# Designing a minibinder for an Acidilobus prolyl oligopeptidase

How can a small protein grip a surface that is partly oily and partly charged? This site, on a prolyl oligopeptidase family protein from Acidilobus, offers a strand that can accept a backbone partner, flanked by helices and loops bearing both kinds of side chain. A binder must cover hydrophobic groups without stranding charges away from water.

Target sequence: MTNWVITHTSRFKAAVTERSCVEWYSDWGTSDIGWYFDQDQLASQQPWRSVDVMLKASPLTYIENVTTPLLIMHALEDYRCPLSQALQLFTALKTLGVEVRMALFPGENHDLTRSGRPKSRVEYLKVMLDWLRSHLGVA

Starting binder, 80 residues: HEDEEERFDERDEEELEQFNREFKNDGGSFQKAIRRAVKFYKRFSKNDDDEDDGPALVFIFDSNNDVKLRFVSAKSRRRR

In silico complex, binder last:
């Protein structure tokens, strides 16, 4: 959701995205639920028969529209939204000259904020708050 | 008497500085960076049986090709 909003508006001073999925073609074959979830949600066919639909539904396709500073928060062992999704997002924004930060949590998975280790969940909040505080805006 | 469960010492700091220098020199390439982060984490995760006592590590990459670490020791924060 956040990735879609910031690709279609620039009214926010900073944003945070968590466990990002930004590109559906590769998500189909690399996510632990991708082959059936992505087909069910985006297209009724295999990705090579639905390339246009998958690209048009992928936030990464519209990445040139992003000017909002972004914090990416991702678990290293996230097999639901694979790490490659976060790396694509980070690399694209850096290439565009947009301020981007990526916090990676080794030893954690997709459910980090719900059932992750207590110390990691605390650090997750601290990283998020530090980011937001440093970007608390001057109007 | 020593608490020897976890350590983050001068050698670890030097390794992180080298990690940061290499990340910058590679133009922020993730191929080596992720491998180094995993290797670093595994040094501190040897005790799998005590999940609540495990350390928290967060690697923070930014668009200036900088990498930093947030480390929170499990129980003991002191060595010697």

Every structure and outcome here is a model's prediction, and none is measured experimentally.

Initially, the binder's first strand pairs with the target's through target V100, M102 and L104, with its second helix and second strand on either side. Each trial mutates the working design, the best binder so far.

## The second helix and the paired strand

Problem: What do I34K in the helix and A56N in the first strand do?

Solution: The variant scores far below the working design. Originally, binder I34 rests on target L83, and A56 against target K119. The model now finds no reliable placement, possibly because lysine brings charge to an oily patch.

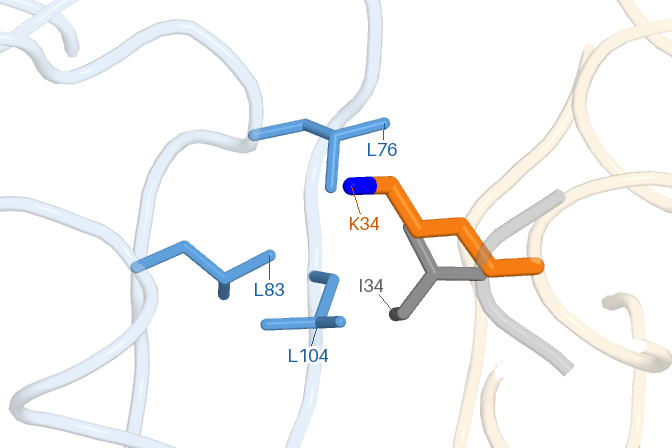
I34K beside target L76, L83 and L104, with the old side chain gray, the new one orange and target residues blue. In every panel, a dashed line is a polar contact in that particular model; the discussion ignores those that don't recur across predictions.

Problem: What about I34A, F59W, N65Q and R70K together?

Solution: Binding is much less likely, by the model. Binder F59 normally touches target P106, N65 in the second strand hydrogen-bonds to target K94, and nearby R70 forms salt bridges with target E123 and D130. With no dependable complex, the cause stays unclear.

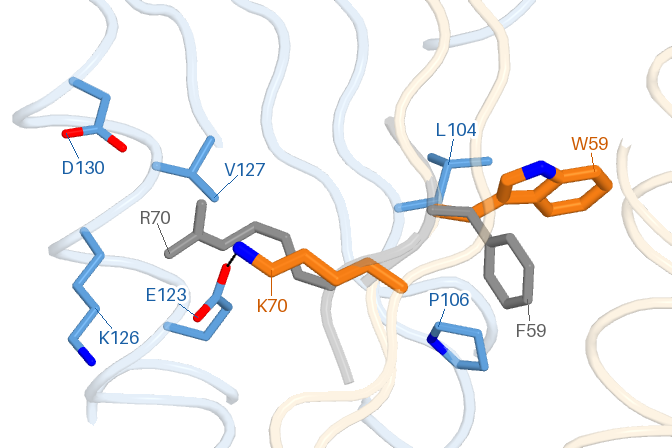
F59W and R70K with target L104, P106, E123 and D130.

Problem: How does the helix mutation Y41T fare with strand mutations L57Q, F61I and R70F?

Solution: The result is far inferior by the score. Binder T41 and Q57 still reach target P106, but I61 keeps only target F90 from phenylalanine's packing against F90, M102 and L104. Uncharged binder F70 forfeits the salt bridges. Either loss could matter.

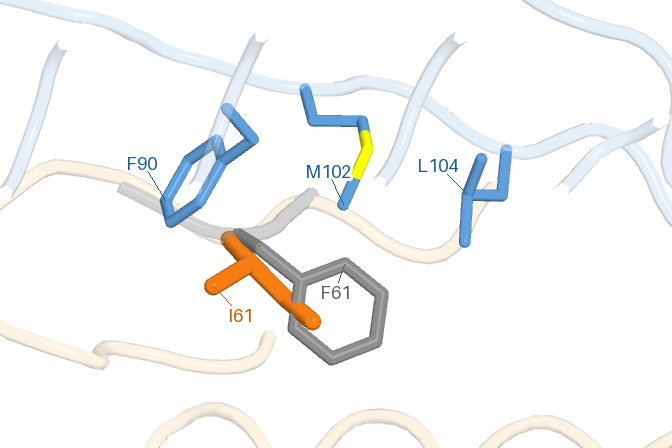
F61I with target F90, M102 and L104.

Problem: Can the site accommodate I34W, Y41I, I60F and D62E?

Solution: This combination scores far lower. In the first strand, binder I60 lies against target R101, which D62 only grazes. Larger side chains might crowd the interface, but the variant's placement is too uncertain to tell.

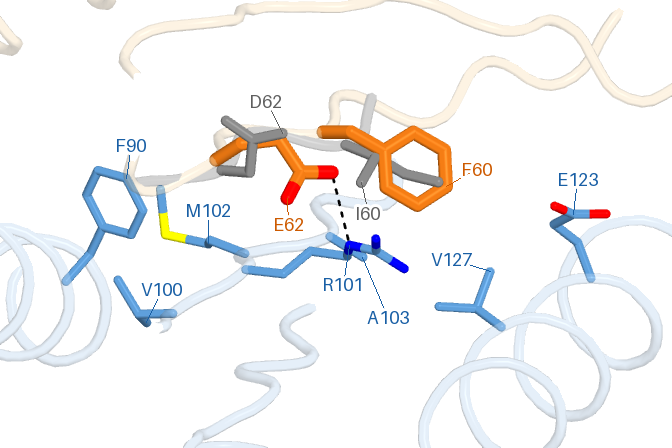
I60F and D62E with target V100, R101 and A103.

Problem: What follows from I34E, L57Q, I60L and the loop mutation D52E?

Solution: The model rates binding far less likely. It cannot place the binder convincingly. Binder D52 originally just brushes target P118, so charge at hydrophobic position 34 is a likelier suspect, though unproven.

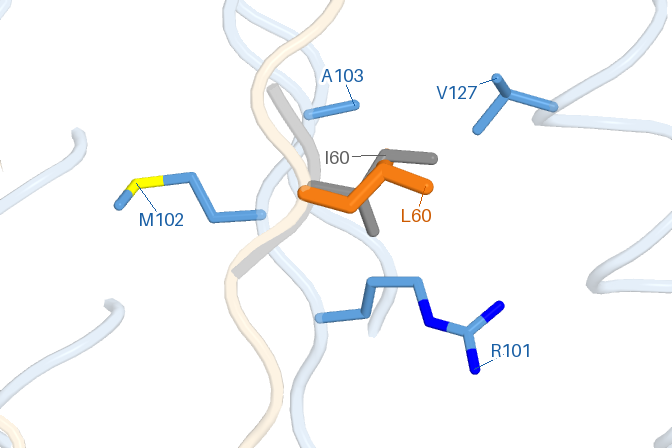
I60L with target R101, M102 and A103.

Problem: What if F59A shrinks one strand residue while F61W enlarges another?

Solution: The pair is greatly inferior by the score. Binder A59 keeps its backbone hydrogen bond to target L104 but leaves P106, while W61 retains phenylalanine's partners. Backbone pairing alone appears insufficient.

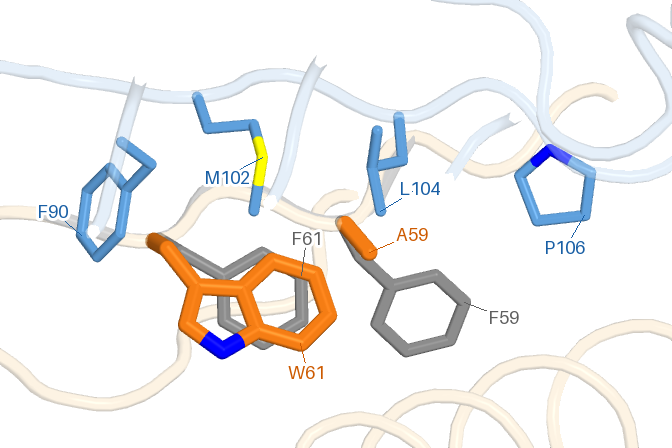
F61W and F59A with target F90, M102, L104 and P106.

Problem: How do the hydrophobic substitutions I34M and N65F compare?

Solution: They score well below the working design, by a large margin. Binder M34 trades target L83 for L104. Binder F65 leans on target F90 and K94 but cannot supply asparagine's hydrogen bond. These exchanges do not clearly explain the drop.

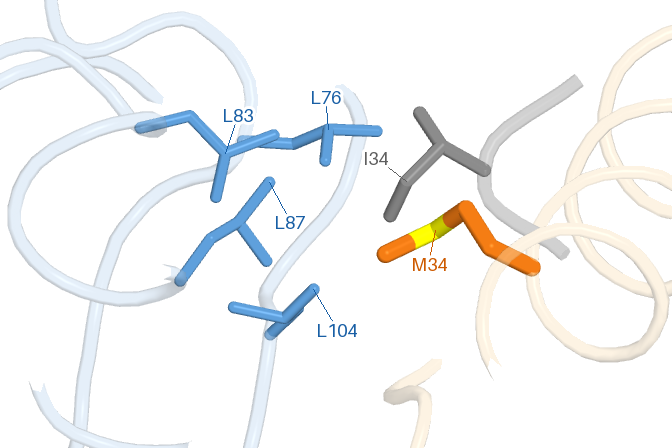
I34M with target L76, L83, L87 and L104.

Problem: What happens with F59P and, in the second strand, V72A?

Solution: The variant is plainly less likely to bind, by the model. Binder P59 touches target L104 and P106, though proline generally suits strands poorly. Binder A72 loses valine's hold on target K119 and E123, presumably through shorter reach.

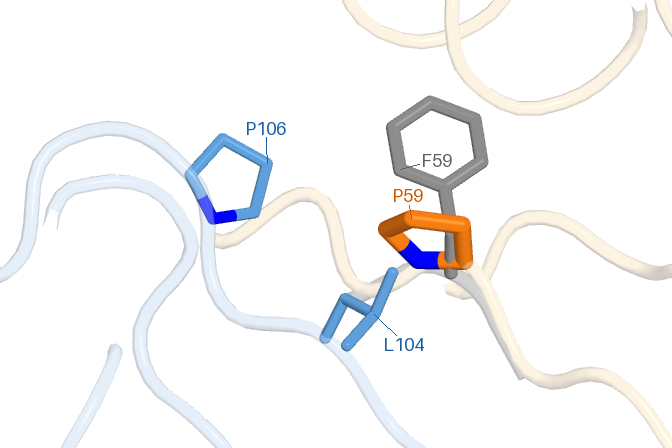
F59P with target L104 and P106.

Problem: And F59I with N65G?

Solution: This pair is superior by the score, and both mutations enter the working design. Binder I59 preserves the backbone bond to target L104 and the contact with P106, while G65 releases target K94. In the helix, binder I34 shifts from target L83 toward L76, and V38 meets target P106. Branched isoleucine favors strands and may let the helix settle closer, but neither mutation is tested alone.

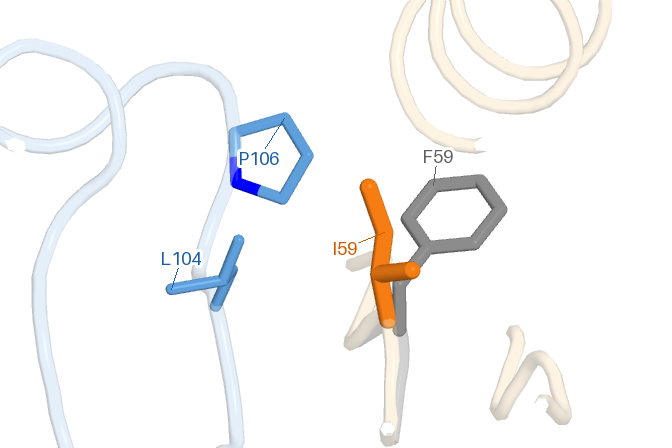
F59I with target L104 and P106.

## The strand and its flanking loops

Problem: What do I59W and the loop mutations E51W, D52N and S63F bring?

Solution: They score far below the new working design. Binder W51 gains packing on target G116 and R117, and N52 remains peripheral, but W59 loses target P106. Binder F63 swaps target K94 for E99 and lacks serine's hydroxyl for bonding to the target V100 backbone. The losses apparently outweigh the gains.

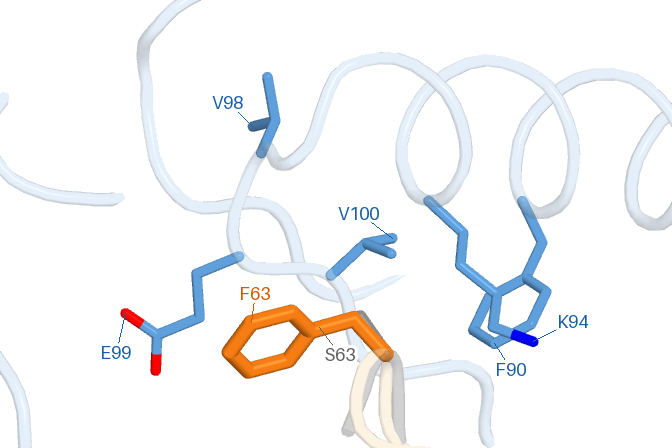
S63F with target K94, E99 and V100.

Problem: What if I59F restores phenylalanine, alongside Y41L, E51Q and R70N?

Solution: The model finds binding far less likely. Binder L41 cannot make tyrosine's hydrogen bond to target R117, Q51 has no lasting partner, and F59 misses target P106. Binder N70 offers target E123 a neutral hydrogen bond in place of arginine's salt bridges.

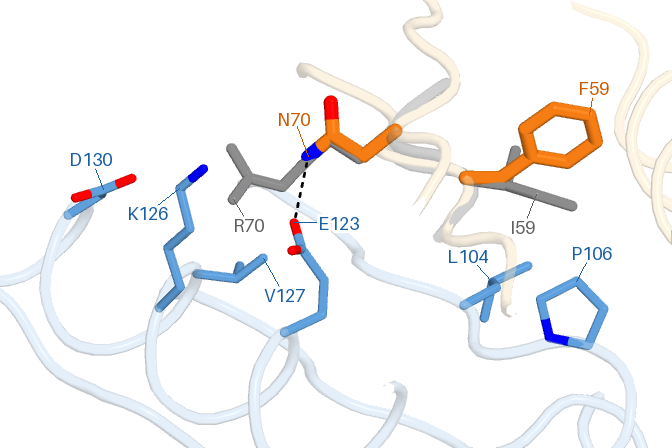
I59F and R70N with target P106, E123 and D130.

Problem: What is the effect of I60V with E22R in the first helix?

Solution: The score is essentially unchanged, and neither mutation is kept. Binder position 22 makes no steady target contact with either charge. Binder V60 meets target R101 as isoleucine does, suggesting the extra carbon is dispensable.

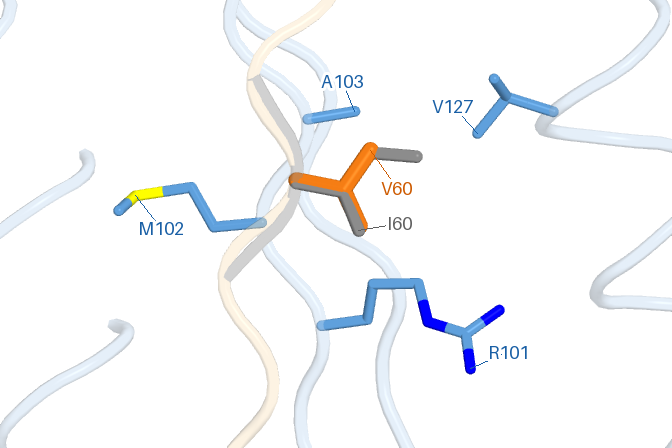
I60V with target R101, M102 and A103.

Problem: How does the strand respond to V58Y, I59W, F61I and S63Y?

Solution: The variant is far inferior by the score. Binder V58 ordinarily nestles against target A103, F105 and E123. Aromatic bulk there or at 59 and 63 may obstruct pairing, but no trustworthy complex emerges to show it.

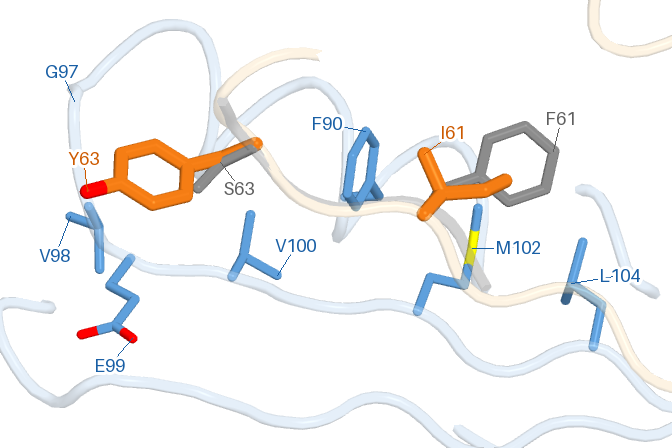
S63Y and F61I with target F90, V100, M102 and L104.

Problem: What about loop mutations S45E and G54Q with strand mutations L57M and I60V?

Solution: This set scores above the working design and is carried forward whole. Binder E45 forms a salt bridge with target R117, where serine had no steady partner, and Q54 lies against the same arginine. Binder M57 and V60 keep their predecessors' contacts with target P106 and R101. Engaging the arginine plausibly explains the gain, though no variant isolates it.

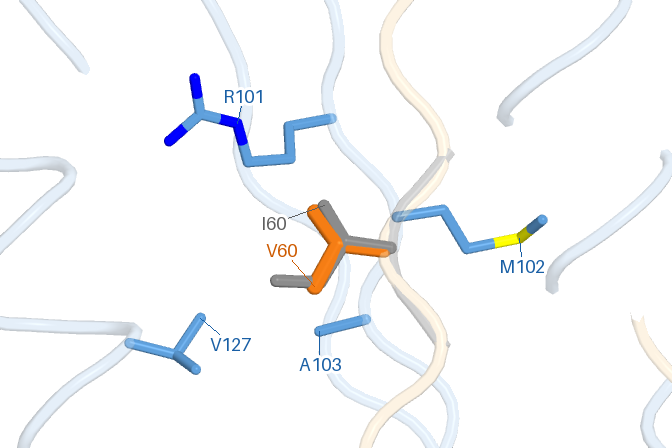
I60V beside target R101, A103 and V127.

Problem: Where do V60I, F61L, S63N and the loop mutation A74N lead?

Solution: Binding becomes far less likely, by the model. Binder I60, L61 and N63 keep their neighbors, N63 also bonds to the target V98 backbone, and N74 still only skims target K119. Elsewhere, binder F30, V38 and R70 lose packing on target M102, P106 and V127, respectively. Perhaps smaller leucine fills the hydrophobic patch less well.

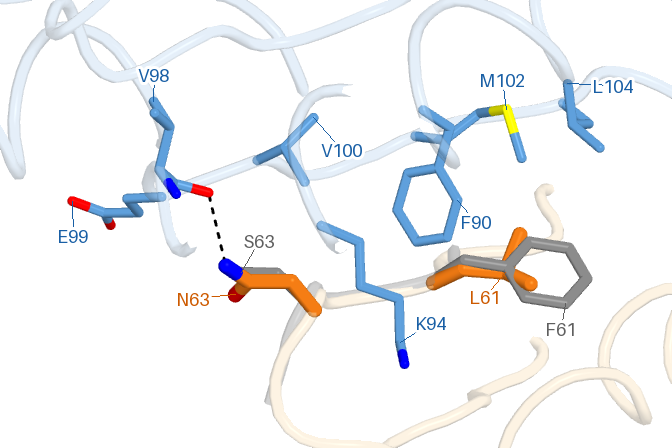
S63N and F61L with target F90, V98, V100 and M102.

Problem: What comes of E51R, Q54K, R70Y and the loop mutation S73Y?

Solution: The variant is plainly inferior by the score. Binder R51 gains hydrogen bonds to the target backbone at S115 and G116, and Y73 stays marginal. Binder K54 puts positive charge against target R117, while Y70 abandons the salt bridges, both plausible costs.

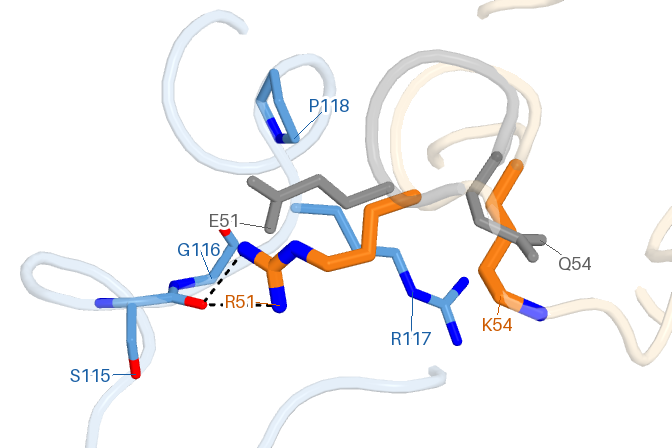
E51R and Q54K with target S115, G116 and R117.

## The whole interface

The best design carries S45E, G54Q, L57M, F59I, I60V and N65G. It scores far above the start, with a confidently predicted interface.

Final sequence: HEDEEERFDERDEEELEQFNREFKNDGGSFQKAIRRAVKFYKRFEKNDDDEDDQPAMVIVFDSNGDVKLRFVSAKSRRRR

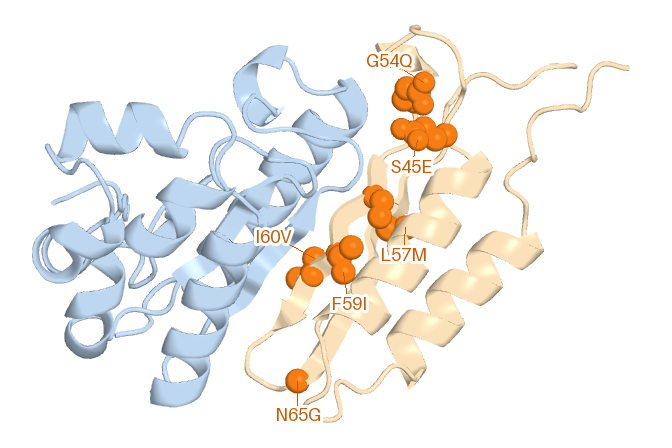
The final complex, with the target pale blue, the binder pale orange and side chains differing from the start as orange spheres.

What does this target want? The predictions favor backbone pairing through binder positions 59, 61 and 63, with compact, branched side chains at 58 to 60, phenylalanine at 61 against target F90, M102 and L104, and small, polar serine at 63. Hydrophobic binder F30, I34 and V38 cover the neighboring surface, while V72 reaches target K119 and E123.

At the edges, they favor complementary charge: binder R70 facing target E123 and D130, and binder E45, supported by Y41 and Q54, facing target R117.

They disfavor variants that replace binder I34, F61 or R70, or put aromatic bulk at 58, 59 or 63. Because these mutations always come in groups, each individual preference remains an inference.